# An antibody Fv against a Pontiella cupin

A proline set between two leucines marks one loop of the binding site on the target, a cupin type-2 domain-containing protein from Pontiella. Nearby strands mix charged and hydrophobic side chains. All structures here are modelled, and every verdict on binding is a prediction from those models, not a measurement.

Target sequence, possibly a single domain: MDIYNVENGETVFDQDGCVGTRLYEAAGCEYVHLAIAPGGGIPEHALPLAVSFYVLEGRGRCTVSGAECEVSAGEMVECPPNEPRGWRNESAETLQVLVIKRAANRAGHELR

Starting Fv: VH: EVQLVESGGGLVQPKGSLKLSCATSGFTFSDAAMHWVRQAPGKDLEWVARIFNKKFKYATYYAASVKDRITISRDDSQSMLYLEMNSLRSEDTAMYYCVRRKWYTKNGPVHFWGQGTTLTVSS VL: EIQMTQTTSSLSASLGDRVTISCRASQDLMFNLNWYQQQPDGAVKLLIYYAVYLSSGVPSRFSGSGSGTDYSLTITNLEQEDIATYFCQQTFKKPYTFGGGTKLEIK

In silico complex, binder last:
Amino acid sequence: MDIYNVENGETVFDQDGCVGTRLYEAAGCEYVHLAIAPGGGIPEHALPLAVSFYVLEGRGRCTVSGAECEVSAGEMVECPPNEPRGWRNESAETLQVLVIKRAANRAGHELR
Amino acid sequence: EVQLVESGGGLVQPKGSLKLSCATSGFTFSDAAMHWVRQAPGKDLEWVARIFNKKFKYATYYAASVKDRITISRDDSQSMLYLEMNSLRSEDTAMYYCVRRKWYTKNGPVHFWGQGTTLTVSS
Amino acid sequence: EIQMTQTTSSLSASLGDRVTISCRASQDLMFNLNWYQQQPDGAVKLLIYYAVYLSSGVPSRFSGSGSGTDYSLTITNLEQEDIATYFCQQTFKKPYTFGGGTKLEIK
Repeated sequence: MDIYNVENGETVFDQDGCVGTRLYEAAGCEYVHLAIAPGGGIPEHALPLAVSFYVLEGRGRCTVSGAECEVSAGEMVECPPNEPRGWRNESAETLQVLVIKRAANRAGHELR
Repeated sequence: EVQLVESGGGLVQPKGSLKLSCATSGFTFSDAAMHWVRQAPGKDLEWVARIFNKKFKYATYYAASVKDRITISRDDSQSMLYLEMNSLRSEDTAMYYCVRRKWYTKNGPVHFWGQGTTLTVSS
Repeated sequence: EIQMTQTTSSLSASLGDRVTISCRASQDLMFNLNWYQQQPDGAVKLLIYYAVYLSSGVPSRFSGSGSGTDYSLTITNLEQEDIATYFCQQTFKKPYTFGGGTKLEIK
């Protein structure tokens, strides 16, 4: 049994007060922990991957495809492939988000 | 404008040593991870080494082909990247590029390439 | 480490043609695949990142496609300045390895 955490993960993003650490990857899925400092965030960007954002701790403002909403611990946002997504942490506490990146589930597409 | 300018290449004898330099401007060097990529004549591009910024304690990574013979280093006050190469072999003959990825740290595409400097190890 | 294969080492085509350059990885890259153009003088620039996104300033006749382990670069309306060597690179896991390159020549 292997345990994956931020301390033994690979840092894959560190910019604008946001640190992303890859916890695990297999079978077309990648699991990343985001820590977003107060006042930090990720500018809107697109990926050719479906992304789920599950808030572990704190709250922040998530933008997906131009729609914006505050998301708090225990809530999840689903972002389709190729749609712009971003985060802002306007709170005084660190926002922590589990990011699940996965290949789009399209007709004829096979995950490995 | 981002600029990466390599220097210090030249002709070197086998088992010799050489230190390549890369002068940088147009970005906040101290925040960026920096890399060296090489291409031997007629061969593939090969990632040689990476050094992270101070936040990540200047952590280094080396390709297995050059481990223990090569040292990557940086001087944040002068915005300079270095590659010190020892025990040179004929297979180290290559064009060496100083590169920066699209994002300051992390996996990502190489967006900024230097012009390259040539190291030739005489046989 | 992840092996990157470009089985076609050189390719000849005529001006105005459509060409496709292939790249295969030894494991799923989850779109962490980039394409570069190397000019005959050695200058290199980024064409495509995340397999499908066009880098700033790159002509729209370039496009990228693929997923998993199989990726392609397509050039339409081939022009003289497209004489170059094209490399793929994975940036999913260190070391970030390159394909062997495909040299494009115009007849």

Binder residues carry HC (heavy chain) or LC (light chain), and unprefixed residues are the target's. Numbering is sequential along each chain. Each mutant is built on, and compared with, the working design, meaning the best so far.

## HC F56Q + LC M30T

HC F56, in CDR-H2, rests against T11 and D14, while LC M30, in CDR-L1, lies across G28, C29, E30 and K101. In this mutant, the predicted hold on the target is much weaker. No reliable pose emerges. Both replacements are smaller and more polar, so lost packing is a plausible cause.

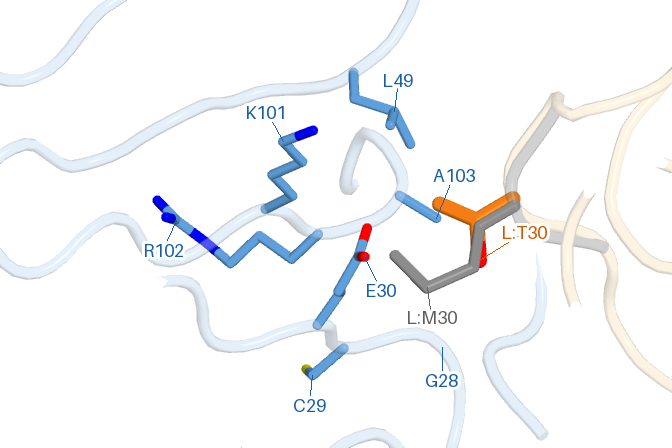
LC M30T overlaid on the earlier pose near G28, C29, E30 and K101, with the old side chain gray, the new one orange and target residues blue. Here and below, any dashes link polar atoms that lie close in one sampled model; the text goes by what most predictions agree on, which may be fewer bonds.

## LC F92E + LC Y96W

In CDR-L3, LC F92 packs against R22 and E25 and hydrogen-bonds to R22 through its backbone. LC Y96 only grazes E10. Set against the working design, the mutant is predicted to be far inferior. Its placement is uncertain. The new glutamate may be repelled by E25, or the tryptophan may be too bulky.

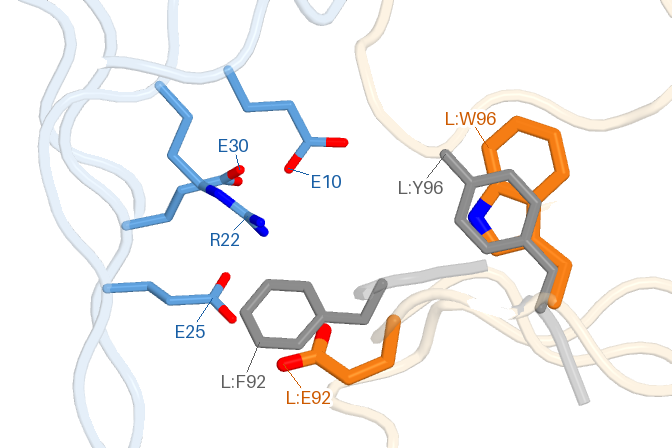
LC F92E + LC Y96W with E10, R22, E25 and E30.

## HC K106L + LC F92L

HC K106, in CDR-H3, leans on V12, and LC F92 on R22 and E25. The binder bearing both leucines is expected to stick far worse than the working design. It finds no dependable pose, leaving no contacts to explain the drop or assign it to either substitution.

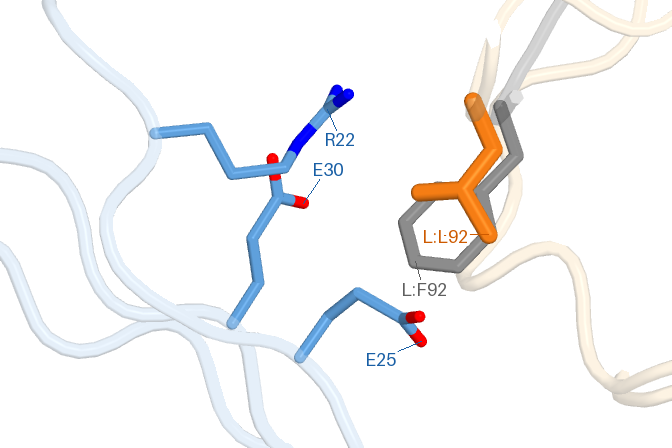
LC F92L beside R22, E25 and E30.

## LC Y50L + LC Y53P

Both CDR-L2 tyrosines cover L47 and P48. LC Y53 also touches A46 and hydrogen-bonds to N82 and the L47 backbone. After these substitutions, the predicted affinity is much lower. The complex cannot be modelled with confidence. Aromatic rings pack well on proline, and removing both, along with their hydroxyls, probably costs the grip on this loop.

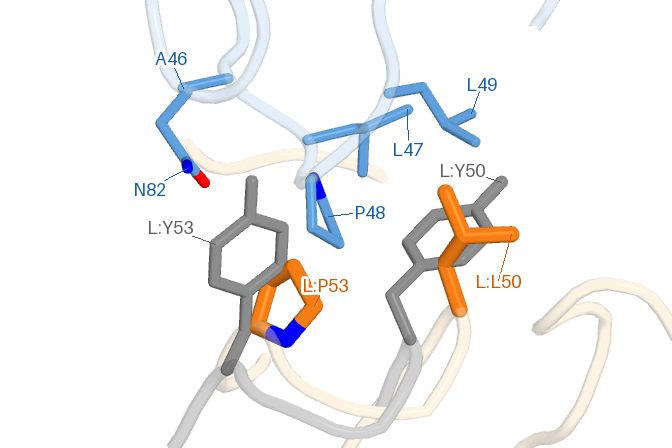
LC Y50L + LC Y53P at A46, L47, P48 and N82.

## HC K106L + HC N107T

HC K106 contacts V12, and its neighbour HC N107 brushes V12 and R22. With this pair, the modelled hold loosens. The pose is again unreliable, so the cause is unclear. The starting Fv remains the working design.

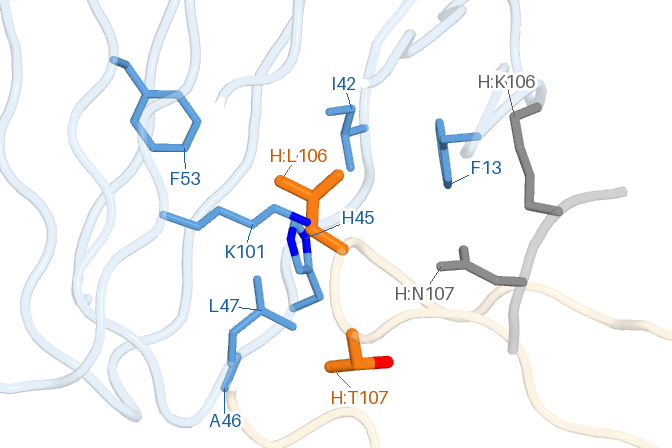
HC K106L + HC N107T overlaid on the earlier pose near F13, I42, H45 and K101.

## HC K106L + LC M30L

Here HC K106, on V12, changes together with LC M30, on G28, C29, E30 and K101. Within the binder, the two substitutions increase predicted affinity, and the mutant becomes the working design.

HC L106 now packs on F13. LC L30 keeps G28, C29 and E30 but trades K101 for L49. Each leucine thus finds a hydrophobic partner, which may explain the gain. HC K106L also appears in two poorer mutants, so its worth cannot be judged apart from the accompanying substitution.

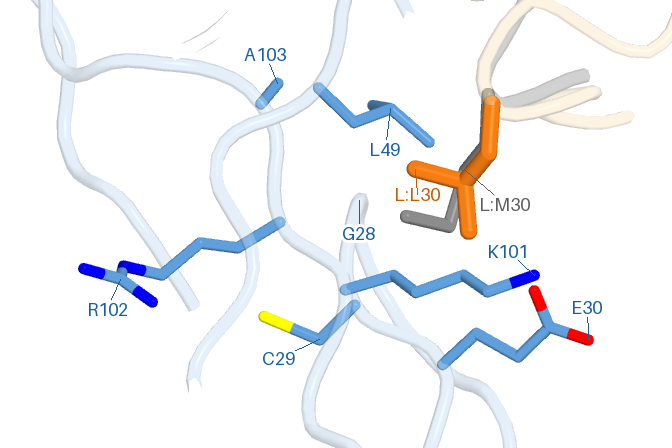
LC M30L among G28, C29, E30, L49 and K101.

## HC F56L + LC F92L

In the working design, HC F56 lies against D14, and LC F92 against R22, E25 and E30. This mutant's computed hold on the target is weaker.

HC L56 touches T11 instead. LC L92 keeps the backbone bond to R22 but packs only on E25. The pose shifts, and despite some new contacts, LC Y53 loses A46 and its bond to the L47 backbone, while LC L30 leaves L49. A poorer fit around the proline loop may be responsible.

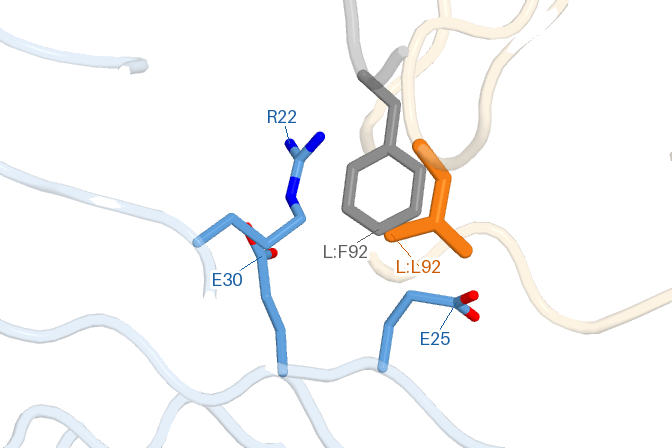
LC F92L with R22, E25 and E30.

## HC Y104Q + HC N107L

In CDR-H3, HC Y104 has no stable target contact and HC N107 just reaches V12. Compared with the working design, the mutant's predicted binding is inferior. Neither new residue engages the target steadily, yet the pose moves and LC Y53 again loses its bond to L47. The effect is probably indirect, perhaps through the shape of CDR-H3.

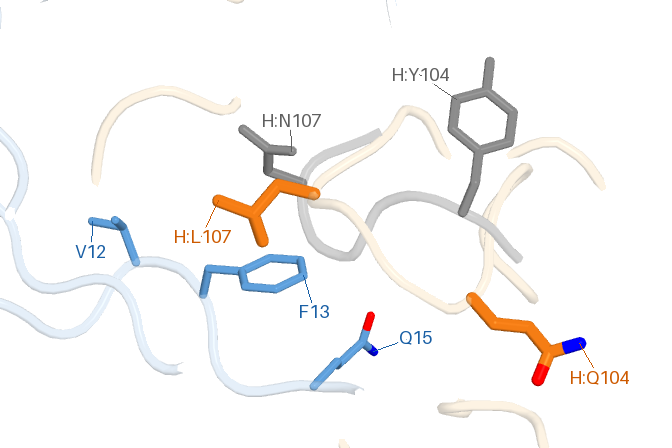
HC Y104Q + HC N107L near V12, F13 and Q15, with the earlier binder overlaid on the new pose.

## LC D28S + LC F92E

LC D28, in CDR-L1, hydrogen-bonds to the G28 backbone, and LC F92 sits on R22, E25 and E30. The binder carrying this pair is predicted to stick much worse than the working design. No trustworthy pose results. Both mutants with LC F92E fare badly, consistent with repulsion from E25 and E30, though serine may also lose the G28 bond.

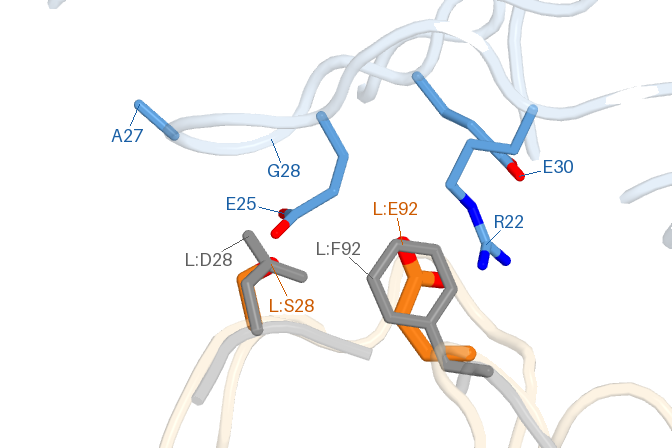
LC D28S + LC F92E overlaid on the earlier pose near R22, E25, G28 and E30.

## HC F52K + LC K94R

HC F52, in CDR-H2, makes no lasting target contact, and LC K94, in CDR-L3, only skims E10. After these substitutions, the computed affinity is higher, and both pass into the working design.

LC R94 packs on E10, forms a salt bridge with it and adds a hydrogen bond from the binder's backbone. Arginine's long reach and broad guanidinium group suit a carboxylate, making this the likelier source of the gain. HC K52 has no steady contact, but its added positive charge could also help.

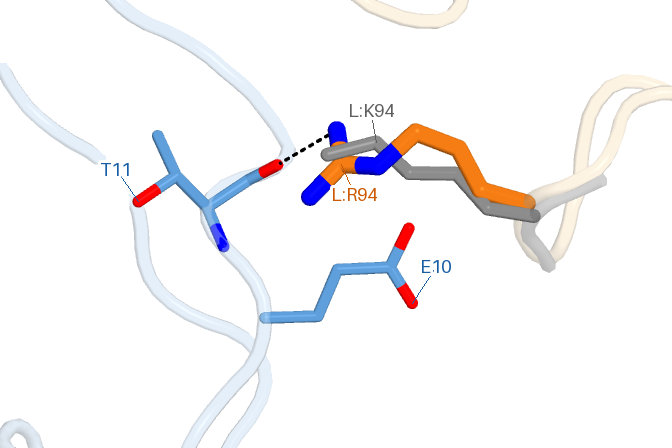
LC K94R beside E10 and T11.

## LC F31A + LC R94M

LC F31, in CDR-L1, covers P48 and L49, while LC R94 pairs with E10. With these substitutions, the predicted hold loosens sharply. LC A31 and LC M94 scarcely reach those partners, and HC L106 loses a contact with D14, although HC F56 gains T11. Alanine seems too short for the hydrophobic patch and methionine cannot form a salt bridge, so both probably contribute.

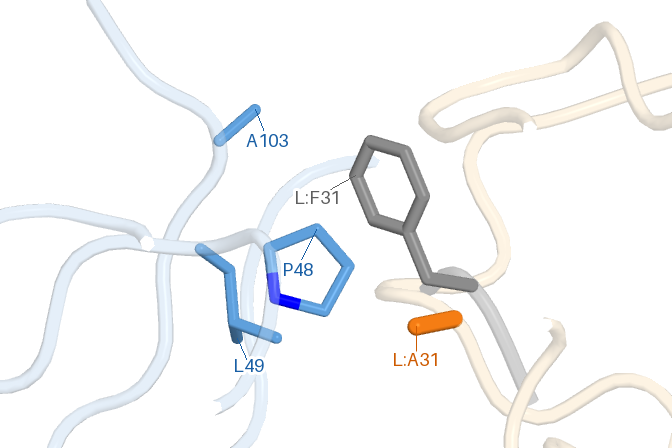
LC F31A facing P48, L49 and A103.

## LC D28P + LC Y50H

LC D28 bonds to the G28 backbone, and LC Y50 packs on L47 and P48. Together, the substitutions greatly decrease the binder's predicted affinity. The model gives no firm placement. Proline lacks the carboxylate and constrains CDR-L1, while histidine offers a smaller, more polar ring. Either could account for the loss.

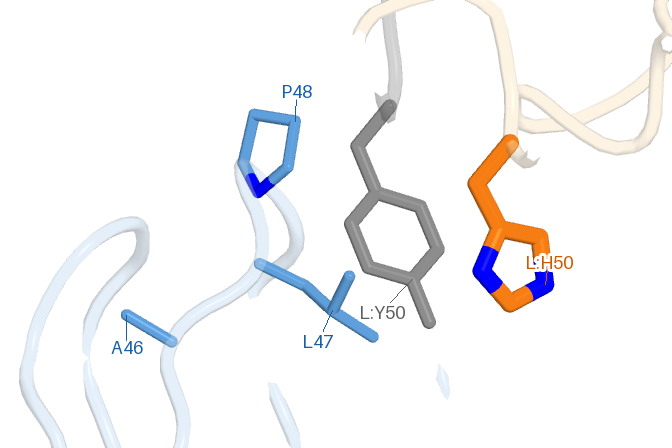
LC Y50H near A46, L47 and P48.

## LC L30F + LC F92W

LC L30 fits against G28, C29, E30 and L49, and LC F92 against R22, E25 and E30. In this mutant, the expected hold is far weaker.

LC W92 keeps the old contacts, but LC F30 retains only G28. The pose shifts, breaking LC K93's packing on E25 and a backbone bond that HC Y104 now makes to Q15 in the working design. Phenylalanine probably fits the leucine's niche poorly, though tryptophan may contribute to the shift.

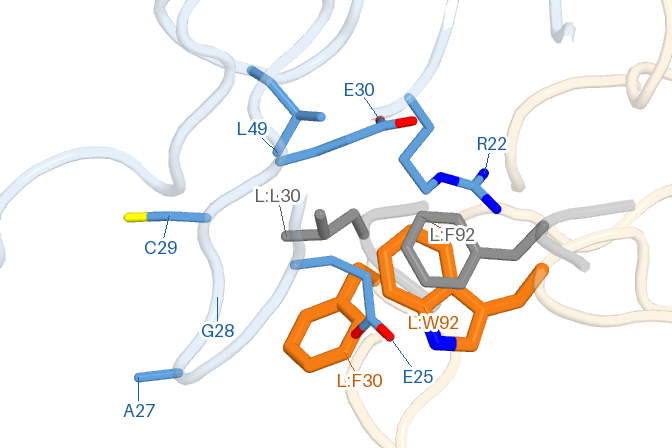
LC L30F + LC F92W with R22, E25, G28, C29, E30 and L49.

## LC Q27N + LC Y53L

LC Q27, in CDR-L1, lightly touches E25. LC Y53 packs along A46 to P48 and bonds to L47 and N82. Measured against the working design in the model, the mutant's predicted binding is inferior.

LC N27 has no steady contact, and LC L53 only brushes L47. In the shifted pose, HC W103 gains V12 and F13, while other contacts with D14, Q15 and R22 disappear. Losing the tyrosine's ring and hydrogen bonds is the likeliest cause.

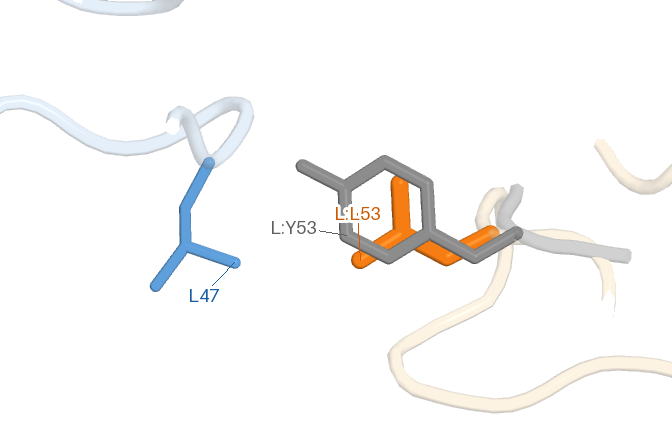
LC Y53L near L47, with the earlier binder overlaid on the new pose.

## LC T91N + LC F92N

LC T91 has no regular target contact. LC F92 packs on R22, E25 and E30, with its backbone bonded to R22. The binder bearing both asparagines is predicted to stick better than the working design, and replaces it.

The ring's packing is gone, but both residues now bond to R22 through their backbones. As the pose shifts, HC K52 bonds to T11, HC N53 bonds to D14 and HC F56 reaches V19. HC F56 and HC L106 leave D14, and HC Y104 loses Q15. Small, neutral polar side chains may let CDR-L3 settle against this charged patch, though neither substitution is tested alone.

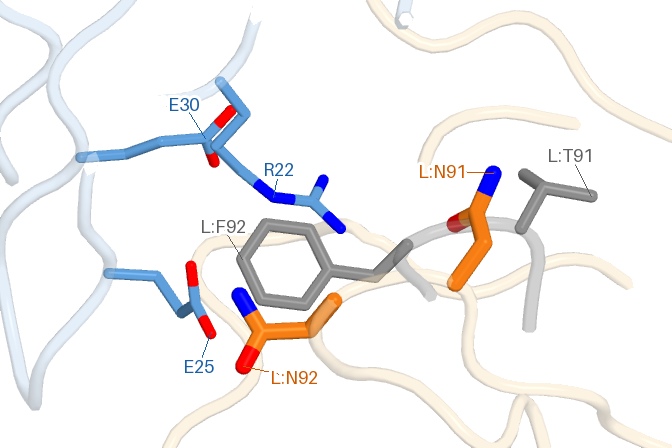
LC T91N + LC F92N beside R22, E25 and E30.

## What the target favors

The best design carries HC F52K + HC K106L + LC M30L + LC T91N + LC F92N + LC K94R. Its modelled interface is confident, and it is predicted to bind far better than the starting Fv.

Final Fv: VH: EVQLVESGGGLVQPKGSLKLSCATSGFTFSDAAMHWVRQAPGKDLEWVARIKNKKFKYATYYAASVKDRITISRDDSQSMLYLEMNSLRSEDTAMYYCVRRKWYTLNGPVHFWGQGTTLTVSS VL: EIQMTQTTSSLSASLGDRVTISCRASQDLLFNLNWYQQQPDGAVKLLIYYAVYLSSGVPSRFSGSGSGTDYSLTITNLEQEDIATYFCQQNNKRPYTFGGGTKLEIK

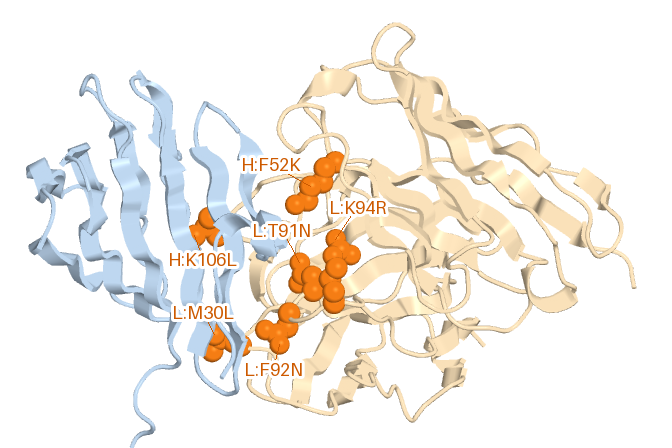
The final complex, with the target pale blue, the binder pale orange and substituted side chains as orange spheres.

The predictions favor aromatic cover for the L47, P48 and L49 loop, supplied by LC F31, LC Y50 and LC Y53, with the last also bonding to L47 and N82. Leucine suits LC 30, spanning G28 to E30 and L49, and HC 106, which ends up against F13, I42 and K101. HC W103 and HC N107 cover V12.

The acidic residues favor positive partners: E10 pairs with LC R94, HC R50 and HC R101, and D14 with HC K55. R22 takes backbone hydrogen bonds from the asparagines at LC 91 and LC 92, where an aromatic ring is dispensable. LC D28 holds the G28 backbone.

Because substitutions come in pairs, the cautions are inferences. The predictions disfavor glutamate at LC 92, threonine or phenylalanine at LC 30, a neutral side chain at LC 94, and smaller replacements for the aromatics around P48.